# Designing a minibinder against Dps

The surface that the binder covers on Dps, a non-specific DNA-binding protein from Carnobacteriaceae, is mostly helical. It follows a helix near the end of the chain, from a charged stretch through an aromatic and nonpolar patch into a loop, and takes in a few residues from earlier in the sequence. The 66-residue minibinder lays two helices across it.

Target sequence: MATESVTASLNKLVATQGLLYIKLHQAHWYIKGPNFFDLHVKLEEYYDELTAQMDLTAERLLQLGGEPYSTLQEFIEHSVIKESAGDKNKKPEDMIEAVVSDFEIYRDELGEGIDLFDDASDDVTVDILTEQKREVDKVIWMLWAYLGKDALGN

Starting binder: SEEELEALAQAEMSALFAEHEAALDAVVDNYRNFTDKEYDQRMKDSFNEFMAKNKALIEKQEARRQ

In silico complex, binder last:
């Protein structure tokens, strides 16, 4: 049976994935300006992928004997990222930078989870989270490319 | 027409982003074949190639409008 610290890590990821899913819908609906058509499609692809990531994370948590968060209130309370209705009014560049920032925070949490599960000798969970982290890497690099910057913001 | 030039520019930019995504996919999908350092360098190299192509494309588009 997994310890409570490692199952809490997965559950924090479920909440973060769930909240980011909604934030990506907000960006998808309100994005305007340069590269609109490409970004509109890509933001949809990203939240579809988050749905798949969240399902995998939650199902792994169930396999380890945990209880996935399953309400919007729980997602808000336990996510490492925040939301705001005012984000819909951002200039296009600022909106994408905020999305990138959220993905960077999500990636950091994936990295922390990988370290925790590696210490617990749970290679199945490490593999799941590593693949999610590499997909998030791609998203971050692509979003910075739309802004004309590398993934370090230069 | 101005509308035709803008549609062409958008199509060119979309193709460049798709090409860049394919280059990133090649690195990401094969991450197990690289050390972390090699992976990071390949991601950076892919972006640098994109930036060079992006600059060249923008210059081409600007020249075309003059």
């Amino acid at each position: 049976m997994a310890t409570e610290s490692v199952t809490a890590s997965l559950n924090k990821l479920v909440a973060t994935q769930g909240l980011l899913y909604i934030k990506l819908h907000q960006a998808h609906w309100y994005i305007k300006g340069p590269n609109f058509f490409d970004l509109h499609v890509k933001l949809e692809e990203y939240y579809d992928e988050l749905t798949a990531q969240m399902d995998l994370t939650a199902e792994r948590l169930l396999q380890l004997g945990g209880e996935p968060y399953s309400t919007l209130q729980e997602f808000i309370e336990h996510s490492v990222i925040k939301e705001s209705a005012g984000d819909k009014n951002k200039k296009p560049e600022d909106m994408i930078e905020a999305v990138v920032s959220d993905f960077e925070i999500y990636r950091d949490e994936l990295g922390e989870g990988i370290d925790l599960f590696d210490d617990a000798s749970d290679d199945v969970t490490v593999d799941i989270l590593t693949e999610q982290k590499r997909e998030v890497d791609k998203v971050i690099w692509m979003l910075w490319a739309y802004l004309g910057k590398d993934a370090l913001g230069n | 027409s101005e509308e035709e030039l803008e549609a062409l520019a958008q199509a060119e930019m979309s193709a460049l982003f798709a090409e860049h995504e394919a280059a990133l996919d090649a690195v990401v999908d094969n991450y197990r074949n690289f050390t972390d350092k090699e992976y990071d360098q390949r991601m950076k190299d892919s972006f640098n190639e994109f930036m060079a192509k992006n600059k060249a494309l923008i210059e081409k588009q600007e020249a075309r409008r003059q």

All structures and outcomes here are computed, not measured.

## 1. Tyr39Glu

Tyr39, on the binder's second helix, rests against target Arg134 and Asp137 and hydrogen-bonds to the latter. With Tyr39Glu, the binder is predicted to underperform the starting design by a wide margin. No reliable binding pose emerges. Losing the ring and bringing a negative charge near Asp137 probably both hurt.

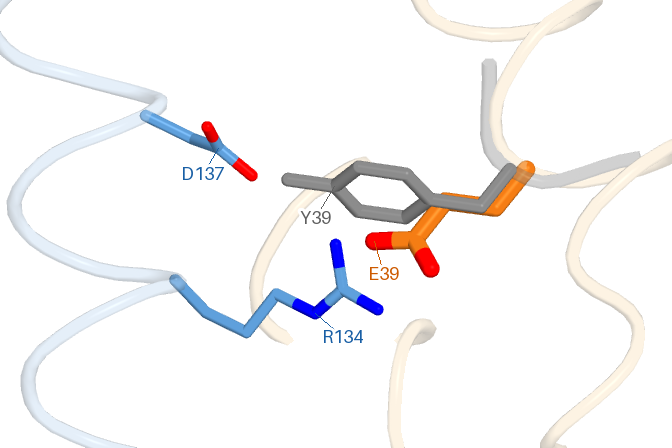
Tyr39Glu laid onto the earlier design's pose, with the old side chain gray, the new one orange, and target Arg134 and Asp137 blue. Only one of the repeated predictions is pictured each time, with dashes for its possible hydrogen bonds; the text counts only contacts that most of the models share.

## 2. Phe47Ile

Binder Phe47 spans target Trp141, Ala145, Lys149 and Asp150. Against the starting design, Phe47Ile is predicted to make a far poorer binder. Isoleucine reaches only Trp141, and binder Leu24 loses its contact with that tryptophan. A short, branched side chain apparently cannot cover this broad patch.

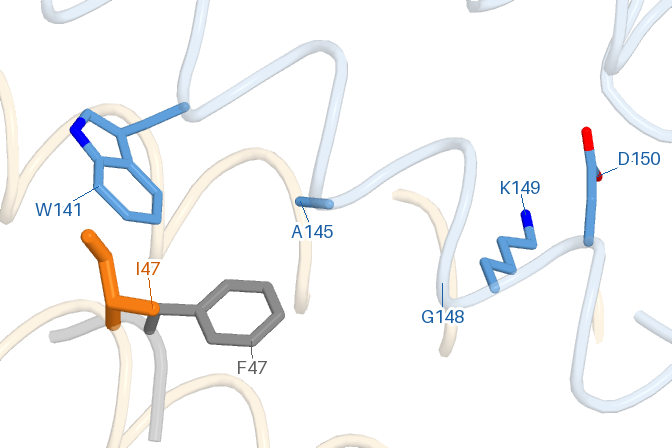
Phe47Ile beside target Trp141, Ala145, Lys149 and Asp150.

## 3. Tyr31Asn

Tyr31, on the binder's first helix, lies against target Thr130 and Arg134. The binder carrying Tyr31Asn shows a loss of predicted affinity. Asparagine touches and hydrogen-bonds to Arg134 but misses Thr130, suggesting that the new bond does not repay the ring's lost packing.

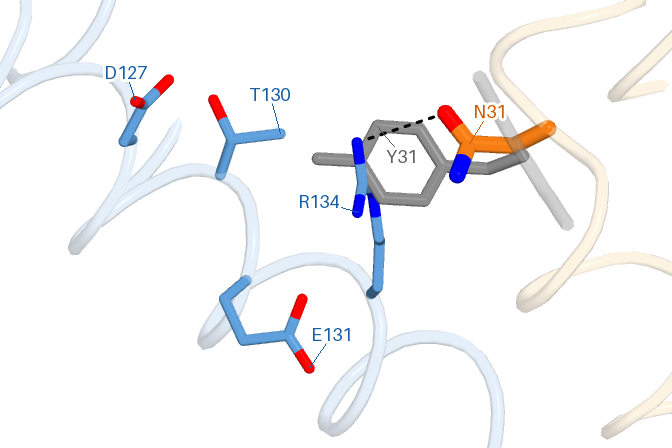
Tyr31Asn beside target Thr130 and Arg134.

## 4. Phe17Asp

Phe17, on the binder's first helix, contacts target Asn35 and Tyr146. With Phe17Asp, the modelled binder falls far short of the best design so far. It cannot be placed on the target with confidence. A carboxylate is probably costly to shield from water here, and target Asp38 may repel it.

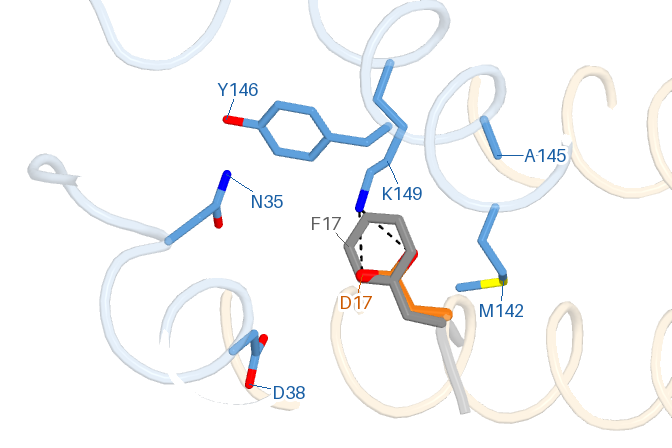
Phe17Asp with target Asn35, Asp38 and Tyr146.

## 5. Leu24Glu

Binder Leu24 sits in the middle of the interface, against target Lys138, Trp141 and Met142. Leu24Glu is predicted to leave a much poorer binder. Its pose is uncertain, but the likely problem is a charge buried among largely nonpolar groups, despite the nearby lysine.

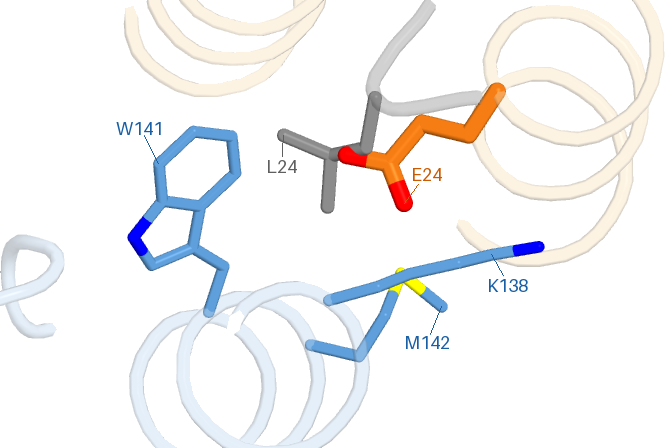
Leu24Glu with target Lys138, Trp141 and Met142.

## 6. Phe17Gln

This step puts a neutral amide in place of the binder ring that meets target Asn35 and Tyr146. Compared with the best design so far, Phe17Gln lowers the computed affinity. Glutamine keeps only the Tyr146 contact. The penalty is milder than with aspartate, which suggests that losing the ring is one cost and adding a charge another.

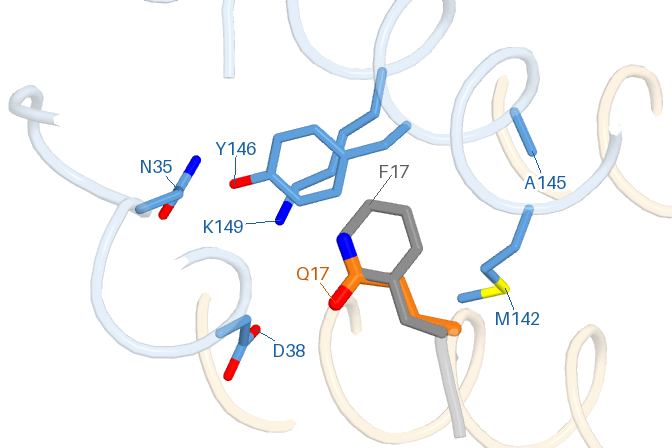
Phe17Gln beside target Asn35 and Tyr146.

## 7. Phe50Asp

Phe50, on the binder's second helix, covers target Ala145. With Phe50Asp, the binder is expected to underperform the best design so far. Aspartate only grazes the alanine, and neighbouring contacts shift, with binder Phe47 leaving target Lys149 and Asp150 and meeting Trp144. Alanine's methyl group probably prefers a nonpolar partner.

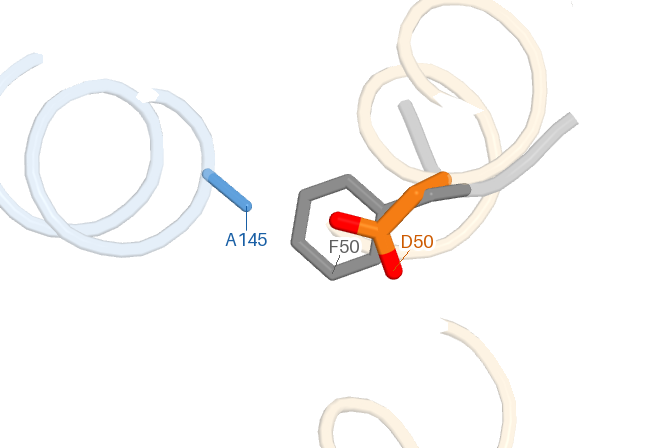
Phe50Asp beside target Ala145.

## 8. Tyr39Gln

Here an uncharged polar side chain replaces the binder ring lying on target Arg134 and Asp137. Tyr39Gln is predicted to give a poorer binder. Glutamine makes no lasting contact, and the salt bridge from binder Asp36 to target Arg134 disappears, as does the hydrogen bond from binder Ser14 to target Asp38. Removing the ring thus seems costly even without an added charge.

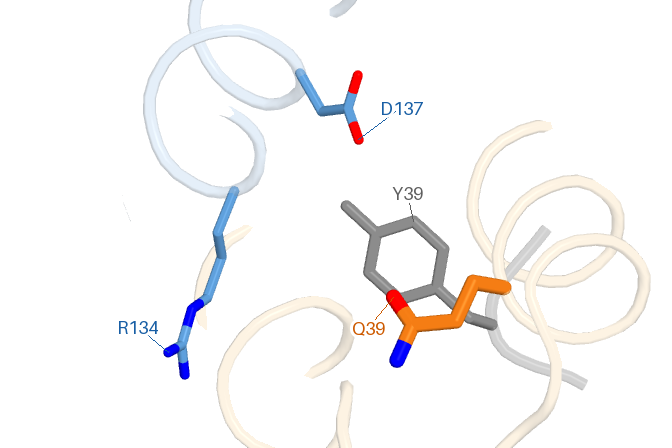
Tyr39Gln beside target Arg134 and Asp137.

## 9. Lys44Arg

Binder Lys44 only brushes target Trp141. The binder carrying Lys44Arg shows essentially no change in predicted affinity, and the edit is not kept. Arginine touches the tryptophan just as lightly, as might be expected of a similar side chain at a marginal position.

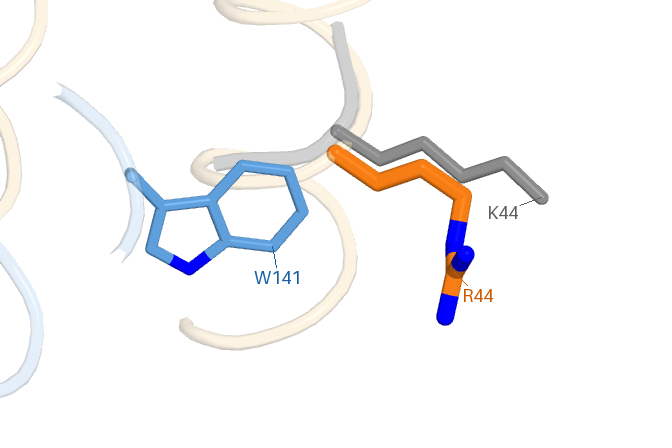
Lys44Arg beside target Trp141.

## 10. Phe17Tyr

Phe17Tyr adds a hydroxyl to the binder ring that contacts target Asn35 and Tyr146. The modelled binder performs like the starting design, which remains the best design so far. Tyrosine hydrogen-bonds to Asn35 and lies against target Ala145, Tyr146 and Lys149, while binder Phe47 loses target Lys149 and Asp150. Gains and losses may cancel, and either ring appears to serve.

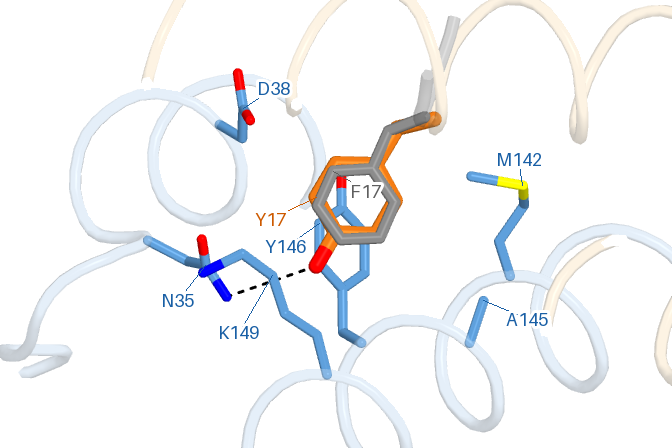
Phe17Tyr beside target Asn35, Ala145, Tyr146 and Lys149.

## 11. Tyr39Phe

Binder Tyr39 rests on target Arg134 and Asp137, with a hydrogen bond to the aspartate. Against the best design so far, Tyr39Phe is predicted to make a better binder, and the edit is carried forward. Phenylalanine keeps the packing without the hydrogen bond, and binder Lys44 settles onto target Trp141. Taken with the glutamate and glutamine results, this suggests that the ring does the work, while the hydroxyl may cost more to strip of water than its bond returns.

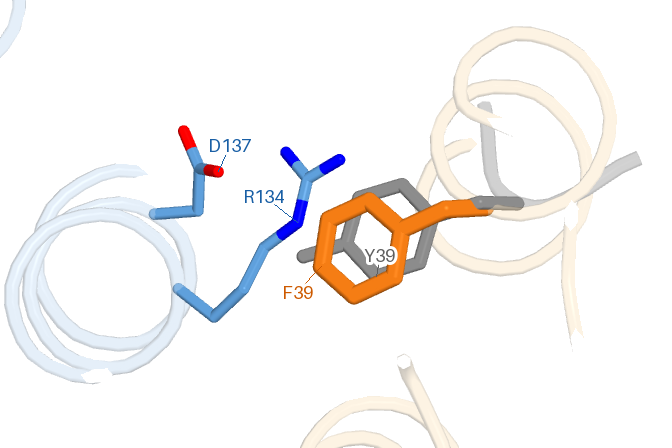
Tyr39Phe beside target Arg134 and Asp137.

## 12. Leu24Gly

Leu24Gly removes the binder side chain that meets target Lys138, Trp141 and Met142. Compared with the Phe39 design, computed affinity is about unchanged, and leucine stays. Glycine scarcely reaches the target, but binder His20 and Met43 make new contacts with Trp141, and binder Arg32 gains a salt bridge to target Glu131. These may compensate. The glutamate penalty at this position therefore probably reflects its charge more than the loss of leucine.

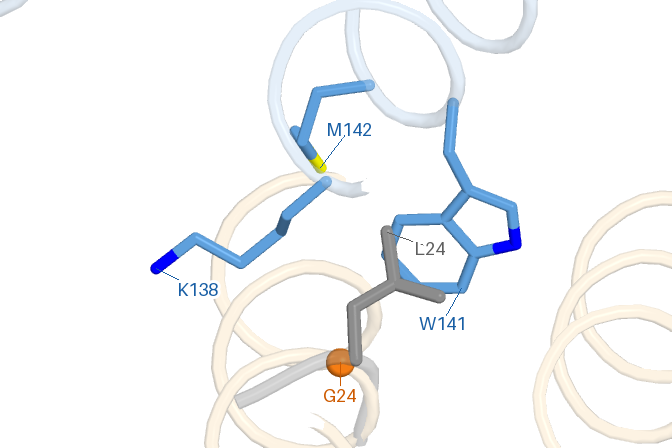
Leu24Gly beside target Lys138, Trp141 and Met142.

## 13. Met13Gln

Met13, on the binder's first helix, has no consistent partner on the target. With Met13Gln, the binder is predicted to perform like the best design so far, and the edit is dropped. Glutamine just skims target Asn35, probably too lightly to matter.

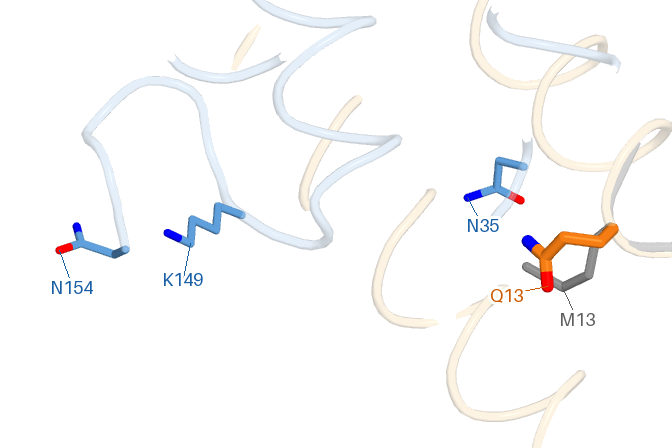
Met13Gln with target Asn35, Lys149 and Asn154.

## 14. Asn54Arg

Asn54, on the binder's second helix, makes no stable contact with the target. Asn54Arg is predicted to yield a better binder, and it joins Tyr39Phe in the best design so far. Arginine lies against target Gly148 in the loop, and binder Asp29 no longer sits close to the like-charged target Glu135. The longer side chain plausibly extends the interface, although no new salt bridge appears.

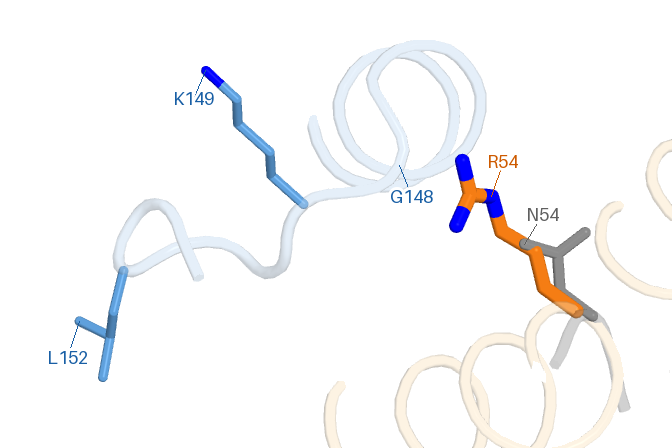
Asn54Arg beside target Gly148, Lys149 and Leu152.

## 15. Val28Tyr

Binder Val28 nestles against target Arg134 and Lys138. Compared with the best design so far, the binder carrying Val28Tyr shows a large loss of predicted affinity. Tyrosine adds a contact with target Asp137, but binder Leu24 loses target Lys138 and Trp141, and binder Tyr31 loses target Thr130. The bulky ring seems to prop its neighbours off the surface.

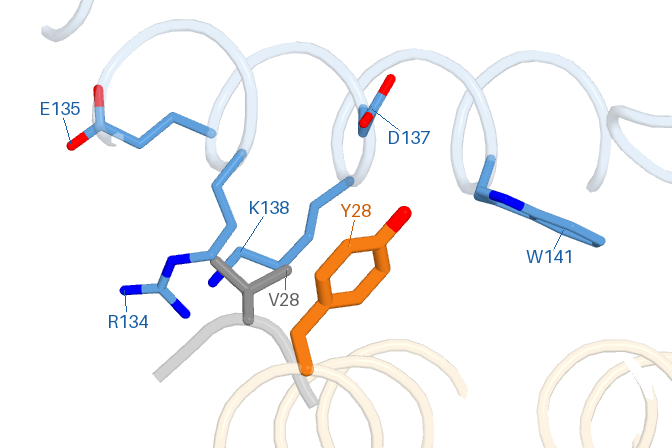
Val28Tyr beside target Arg134, Asp137 and Lys138.

## 16. Arg32Pro

Arg32, late in the binder's first helix, forms a salt bridge with target Asp127. With Arg32Pro, the modelled binder underperforms the best design so far. Proline finds no regular partner on the target. It removes the charge pair and may also distort the helix, and this step cannot separate those effects.

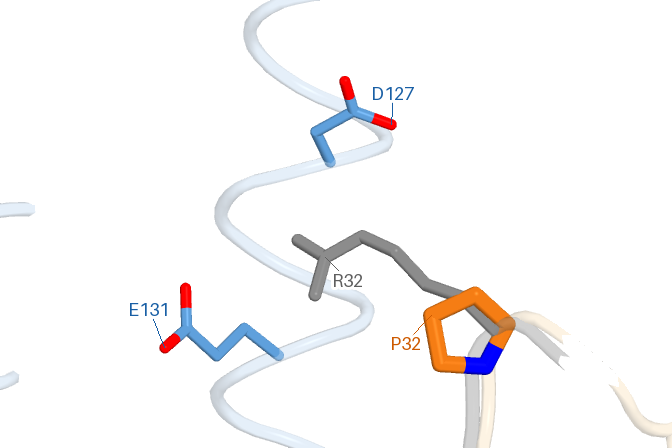
Arg32Pro with target Asp127 and Glu131.

## 17. Ser14Glu

Binder Ser14 hydrogen-bonds to target Asp38. Against the best design so far, Ser14Glu is predicted to leave a poorer binder. Glutamate reaches target Phe37 but puts its charge beside Asp38, while binder His20 and Phe47 lose packing. Trading a hydrogen bond for repulsion is the likely cause.

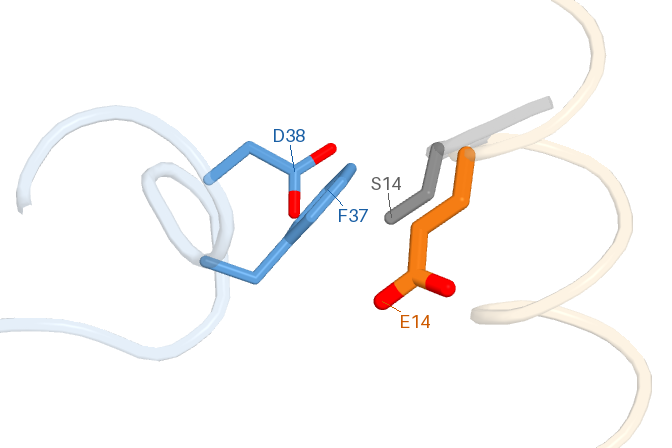
Ser14Glu beside target Phe37 and Asp38.

## What the target wants from a binder

The best design overall carries Tyr39Phe and Asn54Arg. It is predicted to bind far better than the start, with a confidently modelled interface.

Final binder: SEEELEALAQAEMSALFAEHEAALDAVVDNYRNFTDKEFDQRMKDSFNEFMAKRKALIEKQEARRQ

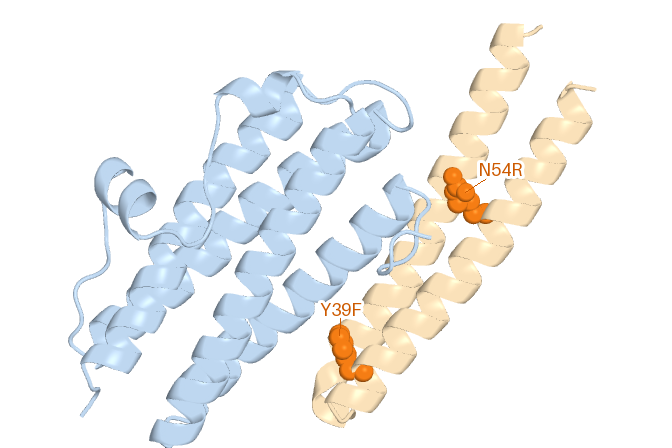
The final complex, with the target pale blue, the binder pale orange, and binder Phe39 and Arg54 as orange spheres.

The predictions favor aromatic rings at binder positions 17, 31, 39, 47 and 50. Phe47 and Phe50 cover the patch around target Trp141 and Ala145, and either phenylalanine or tyrosine at 17 meets target Tyr146. Tyr31 and Phe39 lie against target Arg134, with phenylalanine preferred to tyrosine at 39.

Around these rings, the favored binder residues are serine at 14 for target Asp38, arginine at 32 for target Asp127, arginine at 54 to reach target Gly148, and a compact valine at 28. Binder positions 13 and 44 tolerate the edits tried, and 24 accepts glycine as well as leucine. The predictions argue against replacing the rings with smaller or polar side chains, against bulk at 28 or proline at 32, and against acidic residues at binder positions 14, 17, 24, 39 and 50.